Side-chain replacements in a minibinder against CcmA

A site made largely of β-strands poses a double chemical problem: a binder must pair with exposed backbone amides and carbonyls while fitting the side chains beside them. Here the target is the cell shape determination protein CcmA from unclassified Elusimicrobiota, possibly a single domain of it, and the binder has 72 residues. All structures and effects below are computed rather than measured, with each outcome resting on a model's rating of the predicted interface.

Target sequence: MEESMFGNKKENEFGVMETVIGAESSMQGTIRSKNSIRIDGKLDGEIAEANGVIIGETGQVQGDIKGNTVIVGGKVTGNITATSTLEILPKAQVYGDLHSALLTISEGATFEGNCVMSTDKNKVIEMNVENTRRR

Starting binder: SIAFRWREDGVEVTLRDGVVSISHRGRLLVRIDARDAEILEVELDAAANVLKLKIRRKDGSILPLNLRYEDQ

Predicted structure:
């Protein structure tokens, strides 16, 4: 597979696909990238910053996701912040709260949680940190 | 054709050609592919900027959507 079947169009929209967790792999922890991340395996933790995030059909994330453009084809349990767009593909399963400027839900997708639609990418993130710092 | 249209306080919910679209003051917020679906409930609390929907999909399942939006 050259650059291959998702390749040229999605790489242009997402920039460089710098990090891939393969379908037979698992990781615990935090991923941060200035570029794009694809998860086809299991992540128990968070994606704290990225340009693009793709959760493939076999991908499973337990934790929060933050990116500019997020596409979910697999399972996410946690909150998703997509400062530009969030797309939930067919058969994807998302449990948690969503924050985005634009949300697309495909036929067959499962979503349970609240949606917060906002165009102010920087202010919303900073204010929420203050509200939750006390334990 | 348009199978459902609802509008109040700048919030618009439409079902057209199998697509549910939710906008506020002309800005698209949510798009749901929902072929053969029907809108069961639409409830707006405009003072809180909260919109609640229930959508019955073609397999009989209910998709509840609770959405908070900016007033500006």

Initially, binder strand 4 pairs through L29, R31 and D33 with the backbone of target L103, I105 and E107. Binder strand 7 pairs through N66 and R68 with target C115 and M117. Each mutant is made from, and compared with, the best design so far.

(1) L65Y makes predicted affinity much lower. Binder L65, on strand 7, packs against target F111, whereas the tyrosine mutant has no reliably modelled binding position. A larger ring with a polar hydroxyl may fit this nonpolar spot poorly.

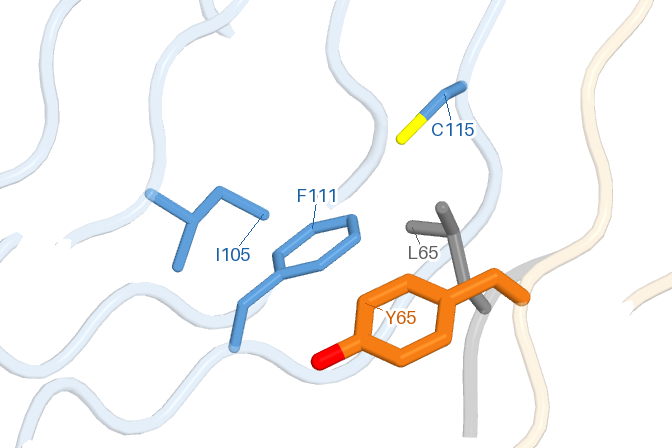
Binder L65Y near target I105, F111 and C115, with the old side chain gray, the new one orange and target residues blue, as in all close-ups. The close-ups each come from a single predicted structure, whose polar contacts are dashed; a bond that most other predictions lack is treated as absent in the text.

(2) L29H with R57K is far inferior by the score. Binder L29 pairs with target L103 and packs against M117, while R57, on binder strand 6, hydrogen-bonds to the backbone of target A109. The mutant cannot be placed with confidence. Histidine adds polarity and lysine lacks arginine's broad hydrogen-bonding head, so either could be responsible.

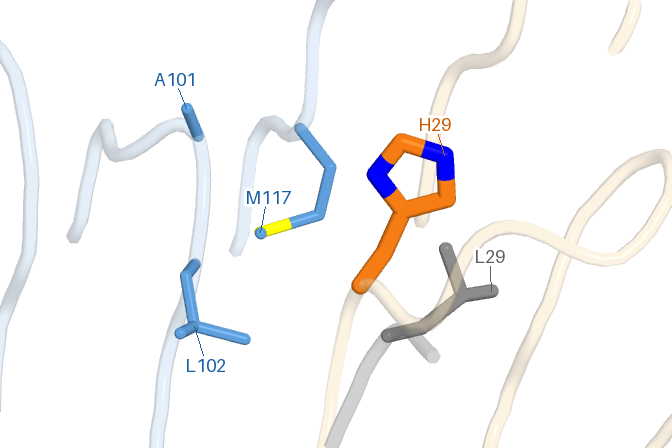
Binder L29H beside target A101, L102 and M117.

(3) With R57E alone, predicted affinity is lower. The bond to target A109 disappears and the glutamate only grazes target G108, although binder R27 gains a bond to the backbone of target A101. A carboxylate cannot donate a hydrogen bond as arginine does, which plausibly explains the loss.

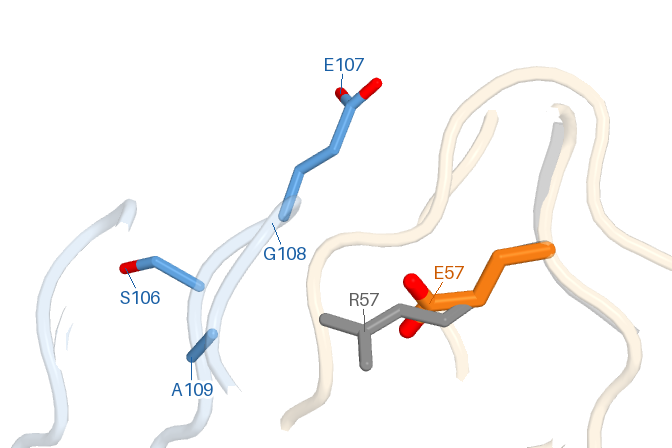
Binder R57E beside target S106, E107, G108 and A109.

(4) Combining L29K and K58H gives much lower predicted affinity. No dependable complex emerges. Lysine puts a charge where binder L29 met target M117, and histidine replaces a binder loop lysine that formed a salt bridge with target E107. Their effects cannot be separated.

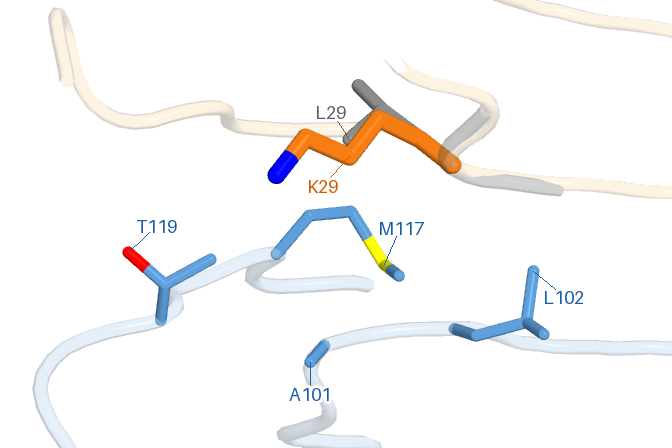
Binder L29K, overlaid on the earlier design's pose, with target A101, L102, M117 and T119.

(5) The pair L29V and L67I proves far inferior by the score. Binder V29 retains its pairing with target L103 and its contact with M117. On binder strand 7, L67 reached both target C115 and M117, but isoleucine reaches only C115. Both new residues branch close to the backbone, suggesting that shape matters as well as hydrophobicity, though neither is tested alone.

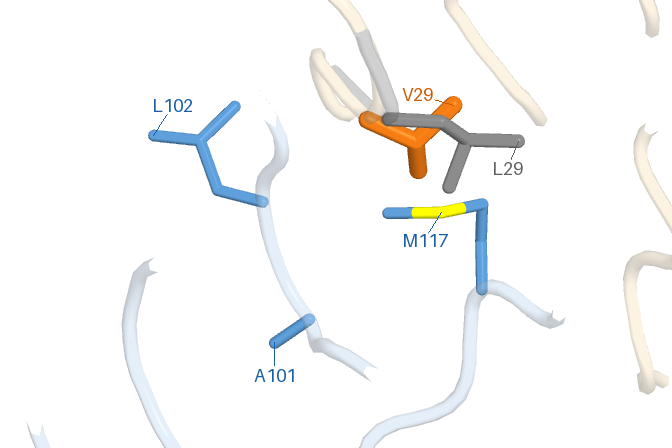
Binder L29V with target A101, L102 and M117.

(6) Predicted affinity is higher with D33E, which is carried forward. Both acids pair with the backbone of target I105 and E107 and pack against S106 and E107, so the contacts do not explain the gain. Glutamate's greater tolerance of strand geometry might contribute.

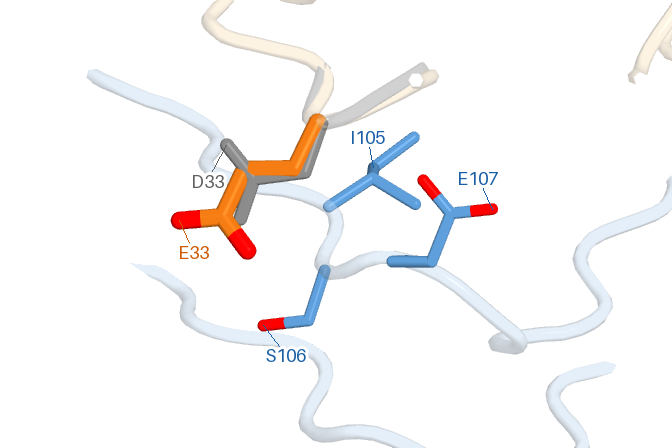
Binder D33E with target I105, S106 and E107, the old binder overlaid on the new pose.

(7) L67M is superior by the score and joins D33E in the best design so far. Methionine preserves the contacts with target C115 and M117, and binder L65 now touches C115 too. A flexible, unbranched chain may settle against these sulfur-containing residues more easily than leucine or isoleucine.

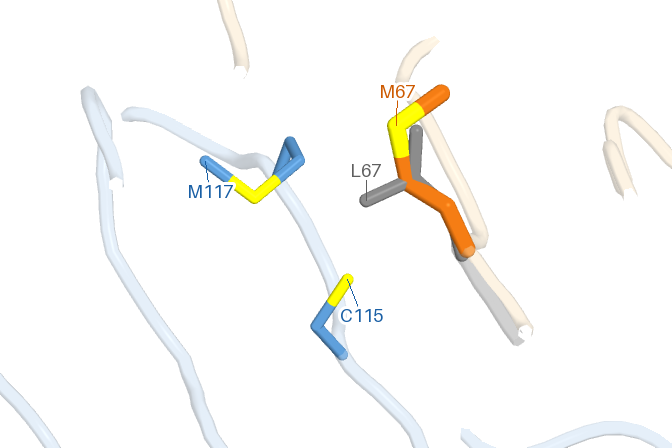
Binder L67M against target C115 and M117.

(8) Together, R31H and R57F yield lower predicted affinity. Binder H31 keeps the pairing with target L103 and I105 and packs against T104, while F57 trades the bond to target A109 for contact with E107. The binder shifts: its L63 meets target I105, but its E33, R68 and E70 lose contacts with target E107, V116 and S118, respectively. Losing the donor at 57 would fit mutant 3, although histidine may share the blame.

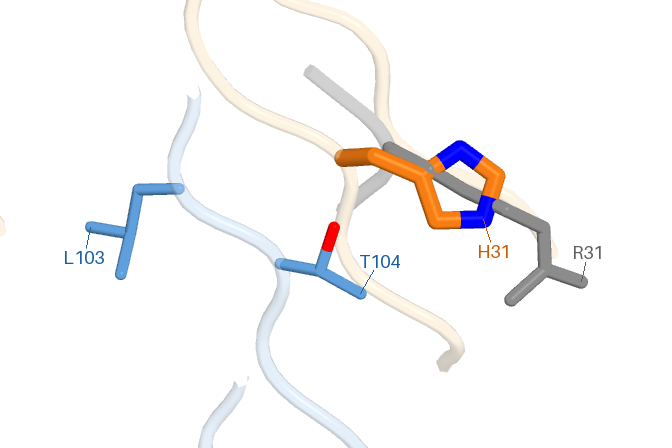
Binder R31H beside target L103 and T104.

(9) R68P is far inferior by the score. Binder R68 pairs with target C115 and M117 and packs against V116 and M127; with proline, the model finds no convincing arrangement. Proline has no amide hydrogen and restricts the backbone, probably disrupting the pairing of strand 7.

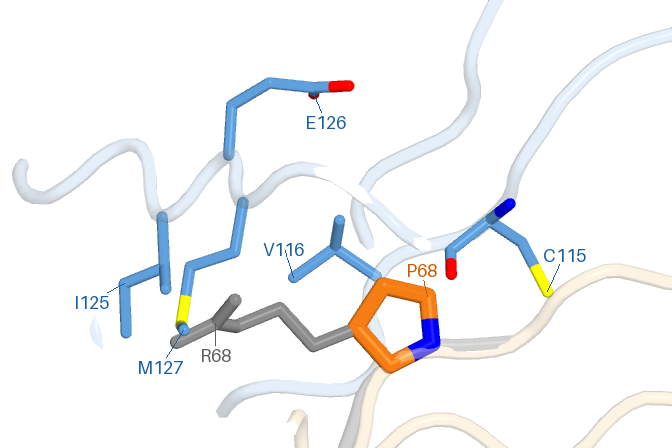
Binder R68P, overlaid on the earlier design's pose, with target C115, V116, I125, E126 and M127.

(10) R31I leaves predicted affinity about the same and is not retained. Isoleucine maintains the pairing with target L103 and I105 and adds packing against L102 and T104, while binder E70 loses its bond to target S118. Position 31 seems to contribute mainly through its backbone.

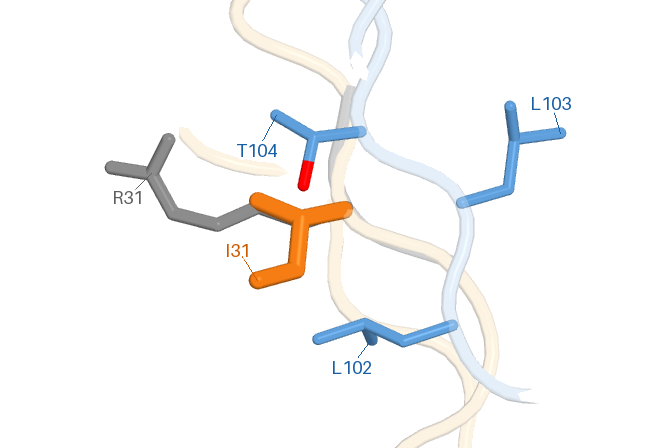
Binder R31I with target L102, L103 and T104.

(11) By the score, E8Q is essentially equivalent, and it is not adopted. The glutamate on binder strand 1 merely brushes target R133, and glutamine has no persistent target contact. This peripheral charge appears dispensable.

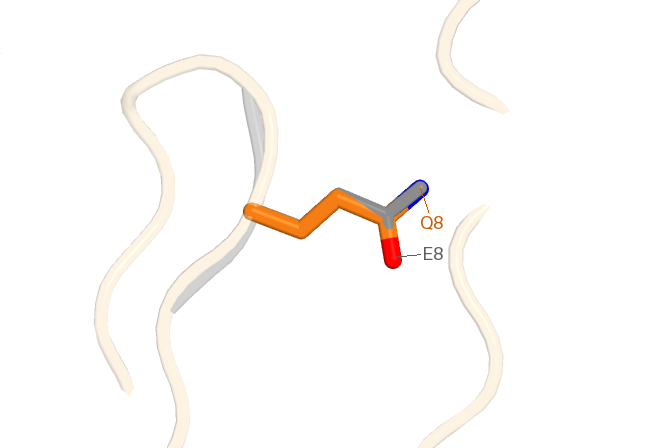
Binder E8Q, the old binder overlaid on the new pose, with no target residue near enough to draw.

(12) For E33R, predicted affinity is lower. Arginine keeps the backbone pairing and the packing against target S106 but loses the packing against E107, while binder R31 gains a hydrogen bond and packing with target T104. Proximity to the acidic E107 evidently does not ensure that a positive charge helps; repulsion from nearby binder R35 is one possible reason.

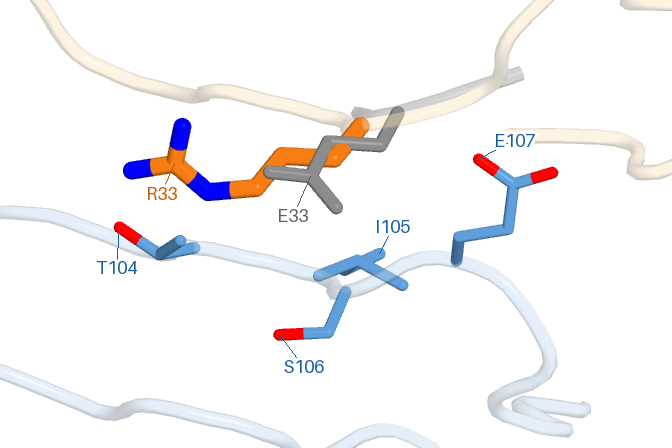
Binder E33R beside target T104, I105, S106 and E107.

(13) R57E, now in the design carrying E33 and M67, is far inferior by the score. Glutamate gives up the bond to target A109 and forms a salt bridge with target R133 as the binder shifts. Binder R31 and R35 gain packing against target T104 and E107, respectively, but R35 loses its backbone bond to E107 and binder E70 its bond to target S118. The new ion pair apparently cannot offset these losses.

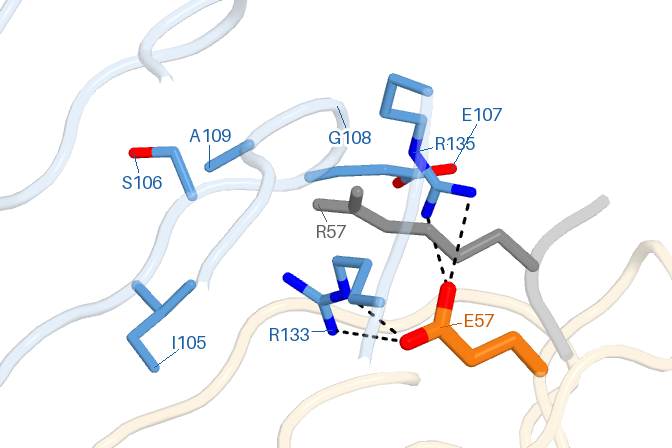
Binder R57E with target I105, S106, E107, G108, A109, R133 and R135.

(14) Predicted affinity is much lower when E33P accompanies K52R. Proline loses the pairing with target I105 and E107 and touches only T104. Binder R35 also loses its backbone bond to E107, while binder R27 meets target T119. Position 52, on binder strand 6, has no lasting target contact before or after, making proline the likelier, though unproven, cause.

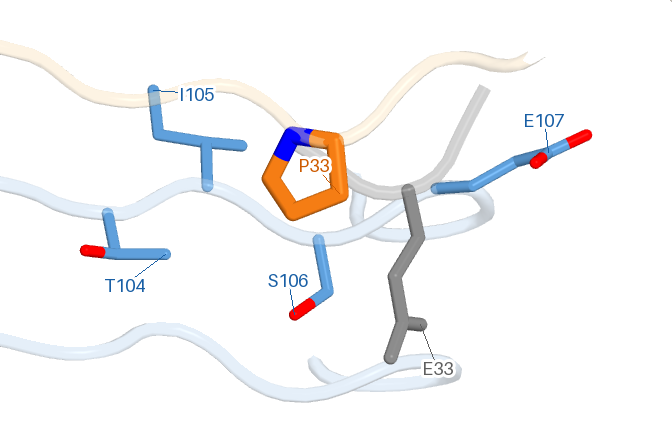
Binder E33P near target T104, I105, S106 and E107.

(15) L29N on its own is far inferior by the score. Asparagine still pairs with target L103 and touches M117, and it adds a bond to the backbone of A101. However, the binder shifts, its R35 gaining packing against target E107 and its E70 losing the bond to target S118. The extra hydrogen bond seems a poor exchange for leucine's nonpolar bulk, a reading consistent with the mutants containing histidine, lysine or the smaller valine here.

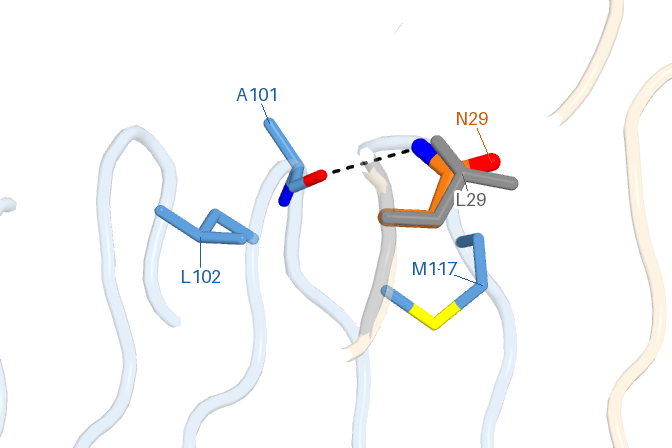
Binder L29N beside target A101, L102 and M117.

(16) I2V with V50T gives higher predicted affinity, and both are kept. Neither binder position, 2 in a loop or 50 on strand 6, touches the target consistently before or after. Binder R27 gains packing against target T119, but the contacts leave the benefit largely unexplained, and neither replacement can be credited individually.

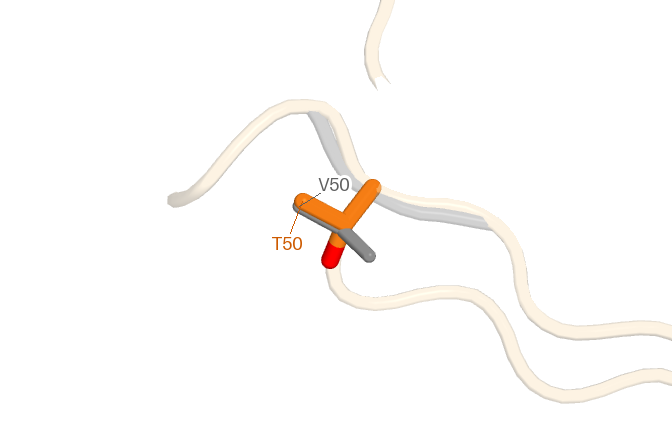
Binder V50T, the old binder overlaid on the new pose, with no target residue near enough to draw.

The best design overall carries I2V, D33E, V50T and L67M. Its interface is modelled with confidence, and its predicted affinity is much higher than that of the starting binder.

Final binder: SVAFRWREDGVEVTLRDGVVSISHRGRLLVRIEARDAEILEVELDAAANTLKLKIRRKDGSILPLNMRYEDQ

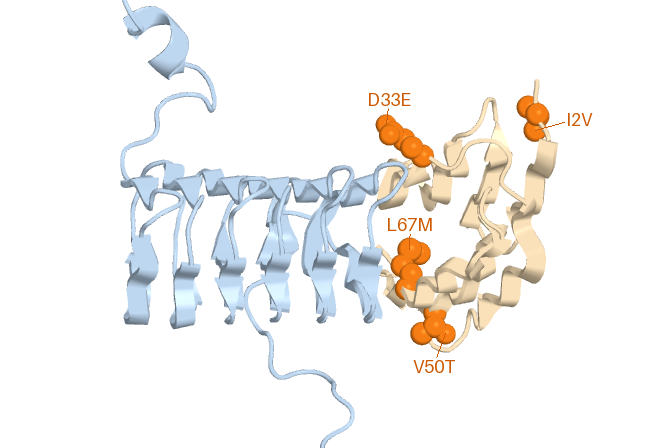
The final complex, with the target pale blue, the binder pale orange and side chains differing from the start shown as orange spheres.

For this target, the predictions favor two intact stretches of backbone pairing: binder 29, 31 and 33 along target L103 to E107, and binder 66, 68 and 70 along target C115 to M117. Around them they favor nonpolar packing, with leucine at binder 29 and methionine at 67 against target M117, and leucine at 65 against target F111 and C115. Binder L28, V30 and I32 extend this packing but were not varied. Among the polar positions, glutamate is preferred to aspartate or arginine at binder 33, and arginine at 57, where it reaches the backbone of target A109. Binder 31 accepts arginine or isoleucine. The predictions argue against proline in the paired strands, polar residues at 29, tyrosine at 65 and an acid at 57, even when the replacement creates a new hydrogen bond or salt bridge.